Designing a minibinder for a DUF504 protein

How does a small helical protein grip a site where greasy rings sit beside positive charges and polar backbone? The rings favor cover from water, while the polar groups are costly to cover without a partner. That is the problem at the end of a helix in our target, a DUF504 domain-containing protein from a Thermoplasmata archaeon.

Target sequence: MKIKELINKLKWHPGYDFDRVRIWYISRGKQGNIDYIDGNDIKSIGEIFIETSKASIPYHRILRIEYNGKTIFERQEK

Starting binder, 82 residues: MSKDEMYLAELERLVTQKNPDDDAIVATFIKLPGVVDKMKSFKKKMAVVNSLKRIAGKGRGKARALLEGMTPKLEKSVKEQQ

Here is the predicted structure of the unmutated complex.
Amino acid sequence: MKIKELINKLKWHPGYDFDRVRIWYISRGKQGNIDYIDGNDIKSIGEIFIETSKASIPYHRILRIEYNGKTIFERQEK
Amino acid sequence: MSKDEMYLAELERLVTQKNPDDDAIVATFIKLPGVVDKMKSFKKKMAVVNSLKRIAGKGRGKARALLEGMTPKLEKSVKEQQ
Repeated sequence: MKIKELINKLKWHPGYDFDRVRIWYISRGKQGNIDYIDGNDIKSIGEIFIETSKASIPYHRILRIEYNGKTIFERQEK
Repeated sequence: MSKDEMYLAELERLVTQKNPDDDAIVATFIKLPGVVDKMKSFKKKMAVVNSLKRIAGKGRGKARALLEGMTPKLEKSVKEQQ
């Protein structure tokens, strides 16, 4: 399942509460910091990135998605 | 035919099938919020919501429950933009 499809499922599927979603991503910066946003910070789910209150986050920079504190997606780095 | 009309027609076909495909219903529904967000009129946005309510009423079982669960989320989103 593509990351975009997963995020949309978490937002719209009746079995999920989008406010319980946390997305960890590589933020821009000198050291490539890791940051997060919560579902309620997401303004739109676009074709190649999500728009949030903090930043536009391309899907390829998403490291991990949590629901109710449990990891449901994790990019393999090794 | 506009994109919203195409997706609504596909949802109607999917929910009225003898053996509905739940994954296809979700995959088709999630295309609508982006289309609705681009509409300039609250009246047009609510027309889509009302069509979804009508279409859900034509379904049964889990397929109907999926539409009945997803449609209020879209309705809330539309009304919060008002």

All structures and binding effects here are inferred by computation, not measured.

At the start, the binder's helix 2 sets Phe29, Ile30 and Pro33 against target Trp12, and Val26 against target His13. Helix 4 brings Leu66, Met70, Lys73 and Leu74 to the same patch. Every target residue discussed is numbered below 20, and every binder residue above it. Each candidate is compared with the parent sequence, the best design so far.

Q: What happens on changing Val26 to Glu?

A: Predicted binding is stronger, and the mutation is kept. Valine rests against target His13, whereas glutamate forms a salt bridge with target Lys9. The charge pair seems to outweigh the loss of binder Met70's packing against Trp12 and Pro14.

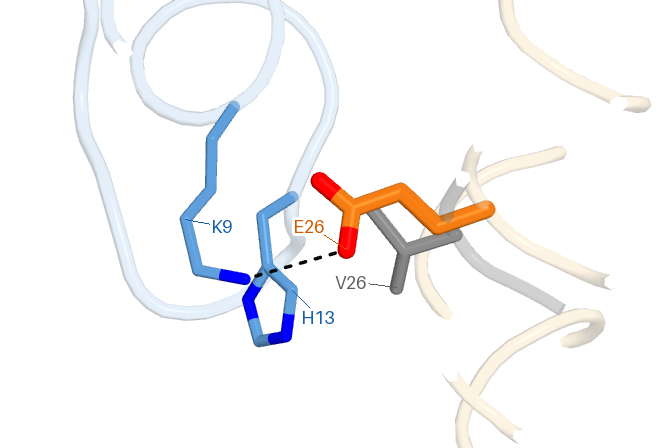
Val26 to Glu, with the old side chain gray, the new one orange, and target Lys9 and His13 blue. These views use one predicted model apiece and draw its polar contacts as dashes; the text goes by what most predictions agree on, which may be fewer bonds.

Q: How does Pro33 to Ala fare?

A: It ranks higher and joins the parent sequence. Both residues touch target Trp12, so the contacts do not explain the gain. Alanine may suit helix 2 better, since proline lacks the backbone NH used in helical hydrogen bonds.

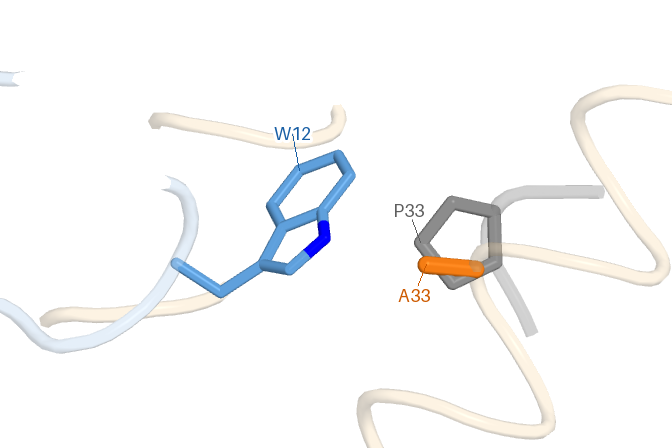
Pro33 to Ala beside target Trp12.

Q: What about Leu66 to Phe, on helix 4?

A: This is expected to hurt, so leucine stays. Leucine touches target Pro14, and phenylalanine reaches His13 as well. The added contact does not account for the setback, though the rigid ring may fit less comfortably.

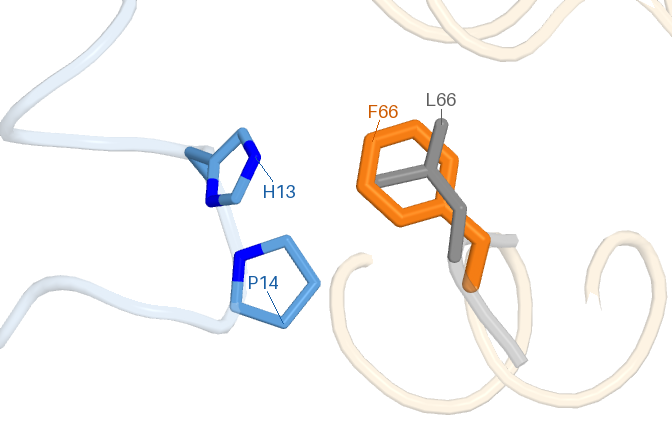
Leu66 to Phe with target His13 and Pro14.

Q: What does reversing a charge, Glu26 to Arg, do?

A: The candidate comes out far behind in the prediction, with no reliable binding pose. A positive side chain replaces the salt bridge partner of target Lys9, plausibly turning attraction into repulsion.

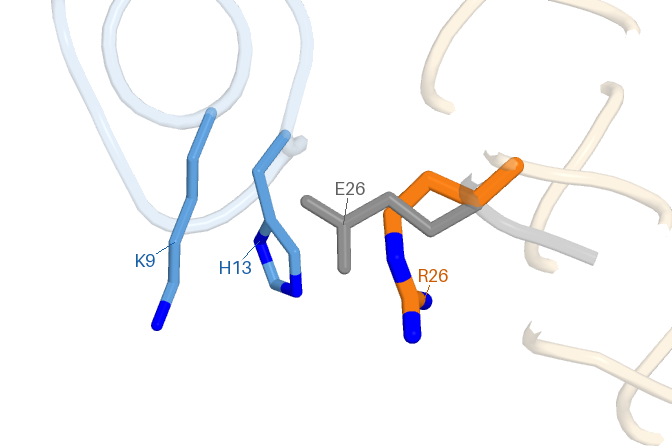
Glu26 to Arg with target Lys9 and His13.

Q: And Leu74 to Asn?

A: Predicted binding is much weaker. Leucine lies against target Trp12, but with asparagine the binder cannot be placed with confidence. A small polar amide is probably poor cover for the indole ring.

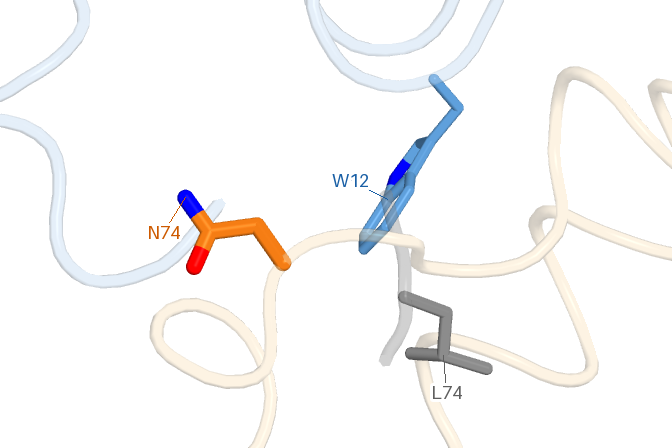
Leu74 to Asn, overlaid on the parent sequence's pose, with target Trp12.

Q: Where does Lys73 to Asn land?

A: It ranks lower. Lysine leans on target Trp12 and hydrogen bonds to the backbone of Lys11, His13 and Tyr16. Asparagine still touches Trp12 but bonds only to that residue's backbone, probably for lack of reach. New contacts elsewhere, a salt bridge from binder Lys76 to target Asp19 and binder Ser77 against Trp12, do not compensate.

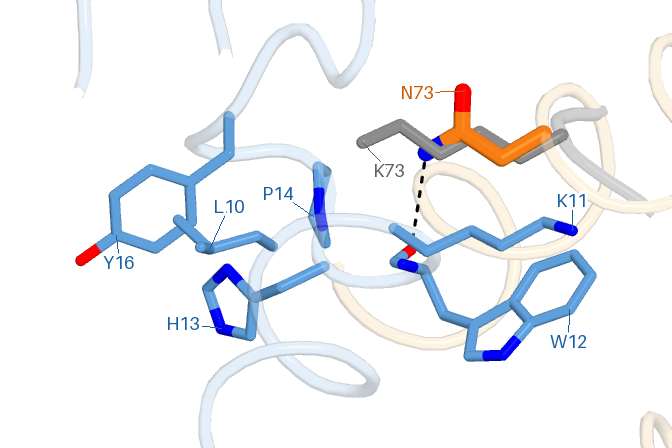
Lys73 to Asn with target Leu10 through Pro14 and Tyr16.

Q: What is the effect of Met70 to Asp?

A: It is expected to reduce affinity sharply. Methionine only grazes target Trp12, His13 and Pro14, yet aspartate leaves no dependable model of the complex. Placing a carboxylate beside those rings may strip it of water without supplying a good partner.

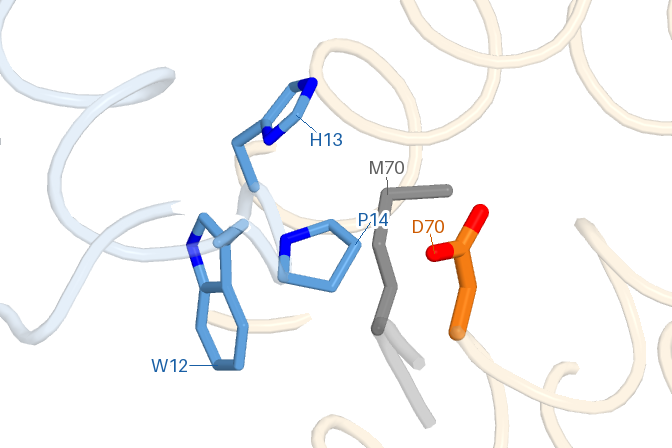
Met70 to Asp with target Trp12, His13 and Pro14.

Q: How does Glu26 to Gly compare?

A: The candidate falls behind in the prediction. Glycine gives up the salt bridge to target Lys9 and makes no lasting contact, although binder Met70 regains its packing against Trp12. Glycine's flexibility may also loosen helix 2.

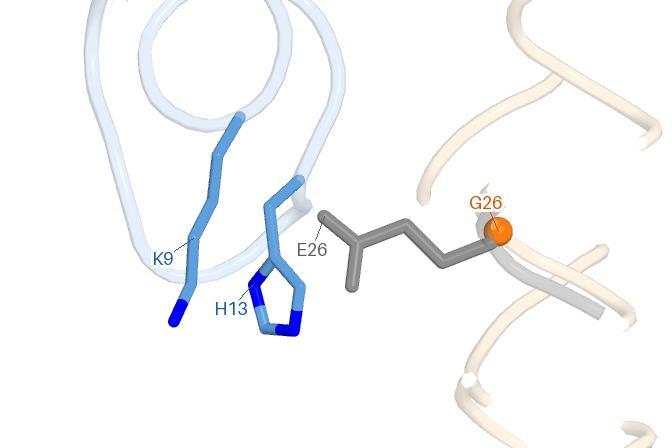
Glu26 to Gly with target Lys9 and His13.

Q: What follows from Lys73 to Ile?

A: It ranks far lower. Isoleucine sits against target Trp12 and Pro14, but its side chain cannot make lysine's hydrogen bonds to the target backbone. Nonpolar contact appears to be no substitute, even with binder Ser77 also meeting Trp12.

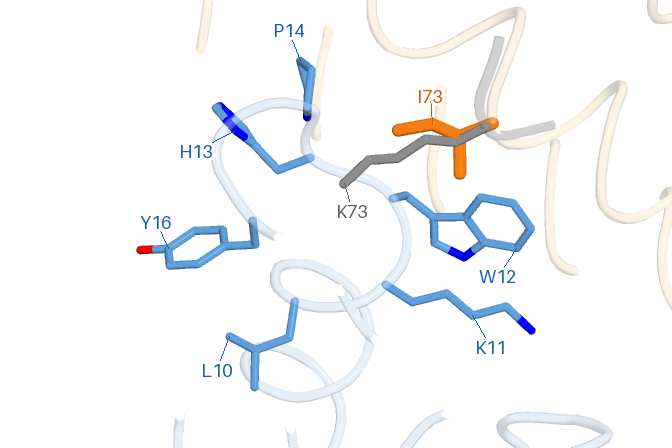
Lys73 to Ile with target Leu10 through Pro14 and Tyr16.

Q: What about Lys73 to Arg, which keeps the charge?

A: Predicted binding is far weaker. Arginine still touches target Trp12 and bonds to the backbone of His13 and Tyr16, but trades the Lys11 bond for one to Pro14. Binder Ile30 loses Trp12 while Ser77 gains it. The broader guanidinium group may shift the fit, though the contacts leave unclear why it costs more than asparagine.

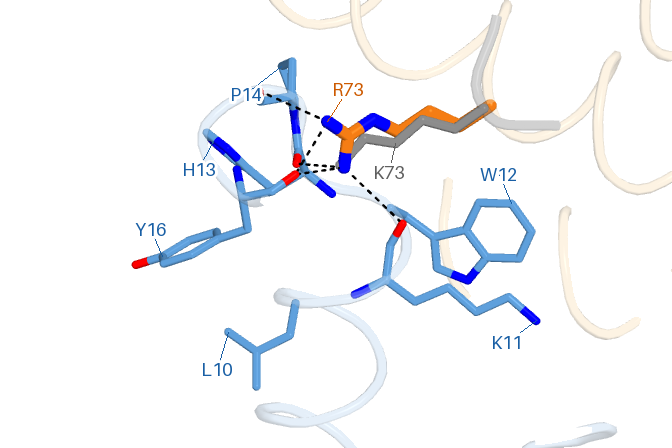
Lys73 to Arg with target Leu10 through Pro14 and Tyr16.

Q: And Lys73 to Leu?

A: This is expected to hurt badly, and no trustworthy pose emerges. Like isoleucine, leucine has no side-chain donor, so it would presumably leave the target's backbone carbonyls without their partner.

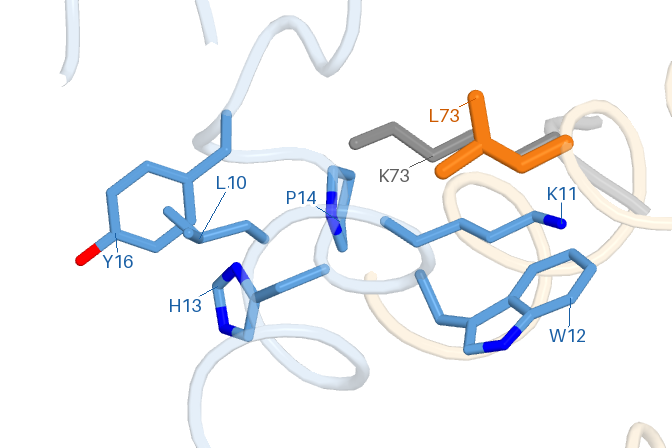
Lys73 to Leu with target Leu10 through Pro14 and Tyr16.

Q: Back on helix 2, how does Phe29 to Asn do?

A: It ranks much lower. Phenylalanine presses against target Trp12, while asparagine has no consistent contact. Binder Ile30 shifts from Trp12 to Lys9, and Glu26 gains packing and a hydrogen bond with His13. Uncovering the tryptophan is the likely cost.

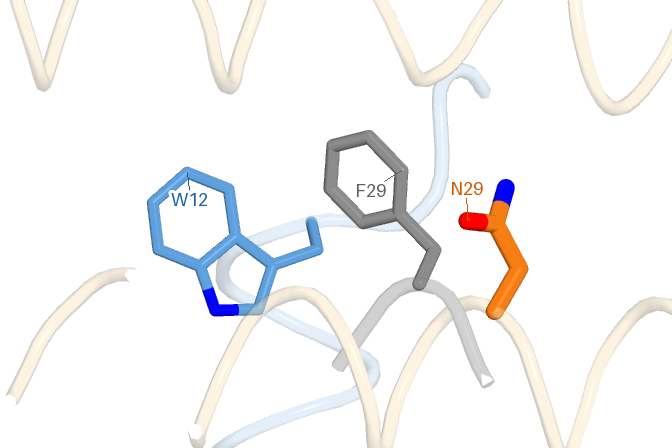
Phe29 to Asn with target Trp12.

Q: What does Ile30 to Met change?

A: Predicted binding weakens. Methionine keeps isoleucine's contacts with target Asn8 and Trp12 and adds Lys9, while binder Glu26 gains a hydrogen bond to His13. However, binder Lys73 loses its bond to the Lys11 backbone, which may matter more.

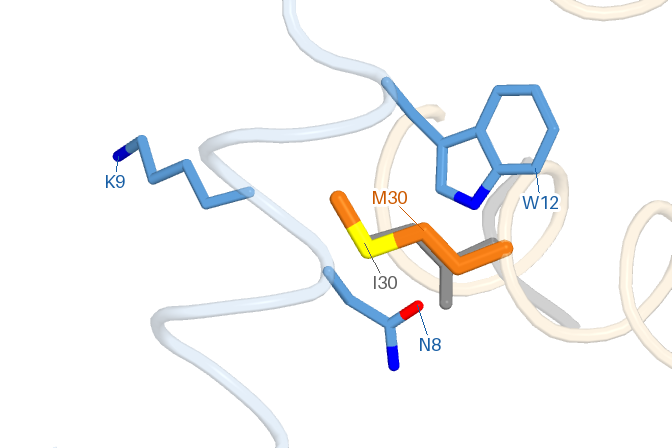
Ile30 to Met with target Asn8, Lys9 and Trp12.

Q: How does Lys73 to Glu turn out?

A: It comes out far behind in the prediction, without a credible bound arrangement. Lysine donates hydrogen bonds to the target's backbone oxygens, whereas a carboxylate would probably repel them. Lys73 stays.

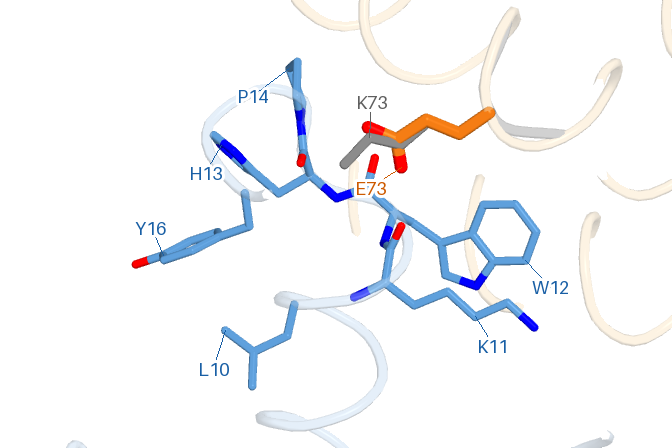
Lys73 to Glu, overlaid on the parent sequence's pose, with target Leu10 through Pro14 and Tyr16.

Q: What happens with Pro72 to Ala?

A: The mutation is expected to help and is carried forward. Neither residue holds a contact with the target, and binder Ile30 even loses touch with Trp12, so the interface offers no explanation. Removing a proline may steady helix 4 right beside Lys73 and Leu74.

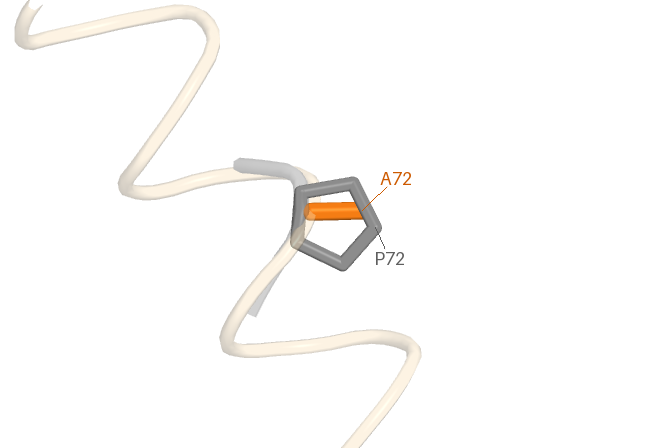
Pro72 to Ala, with no target residue near enough to draw.

Q: Further along helix 4, what about Ser77 to Glu?

A: It is expected to enhance affinity and enters the parent sequence. Serine by now touches target Trp12; glutamate instead forms a salt bridge with target Lys11, and binder Ile30 recovers its Trp12 contact. Pairing with a target lysine again seems to pay.

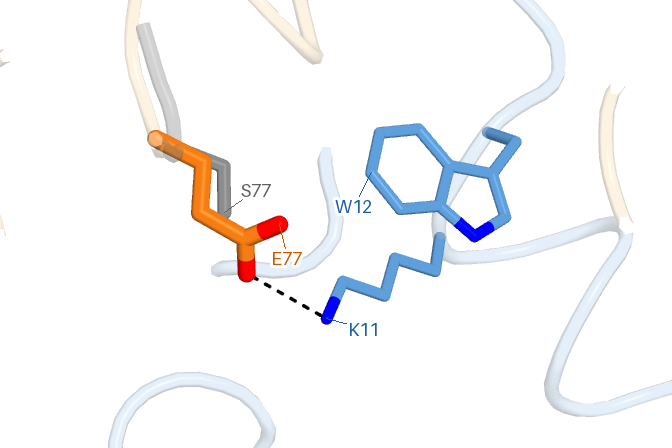
Ser77 to Glu with target Lys11 and Trp12.

Q: What does adding a hydroxyl, Phe29 to Tyr, do?

A: The candidate ranks far lower, so phenylalanine stays. Tyrosine keeps the contact with target Trp12 and adds a hydrogen bond to its backbone. But binder Ile30 moves from Trp12 to Lys9, Leu66 loses His13 and Pro14, and Glu26 picks up His13. Accommodating the hydroxyl apparently disturbs the surrounding packing.

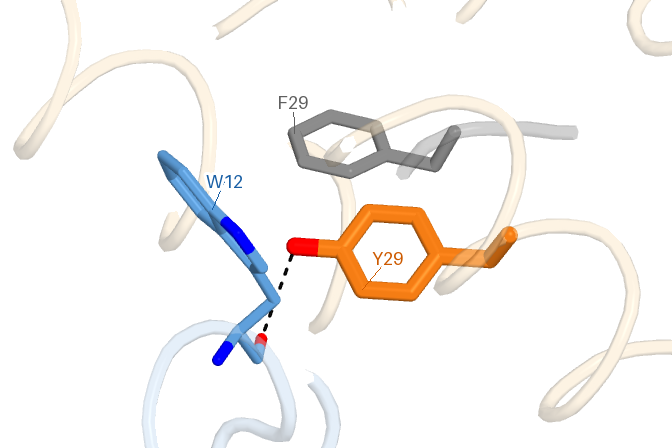
Phe29 to Tyr beside target Trp12.

The best design combines Val26 to Glu, Pro33 to Ala, Pro72 to Ala and Ser77 to Glu. It ranks far higher than the start, and its interface is predicted with confidence.

Final sequence: MSKDEMYLAELERLVTQKNPDDDAIEATFIKLAGVVDKMKSFKKKMAVVNSLKRIAGKGRGKARALLEGMTAKLEKEVKEQQ

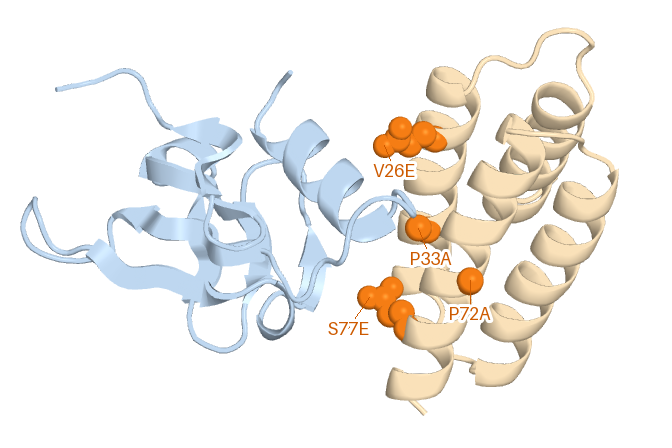
The final complex, with the target pale blue, the binder pale orange, and side chains that differ from the start as orange spheres.

For this target, the predictions favor a close nonpolar fit around Trp12, built from binder Phe29, Ile30, Ala33 and Leu74, with Leu66 covering target His13 and Pro14. They favor lysine at binder position 73, bonding to the backbone where the target's helix turns into a loop, and glutamates at 26 and 77 to pair with target Lys9 and Lys11. Alanine is preferred to proline at helical positions 33 and 72.

They argue against small polar or acidic residues at 29, 70 and 74, arginine or glycine at 26, and every replacement tried for Lys73. Even conservative swaps deserve caution: Tyr29, Met30 and Phe66 each add a contact, yet each weakens predicted binding.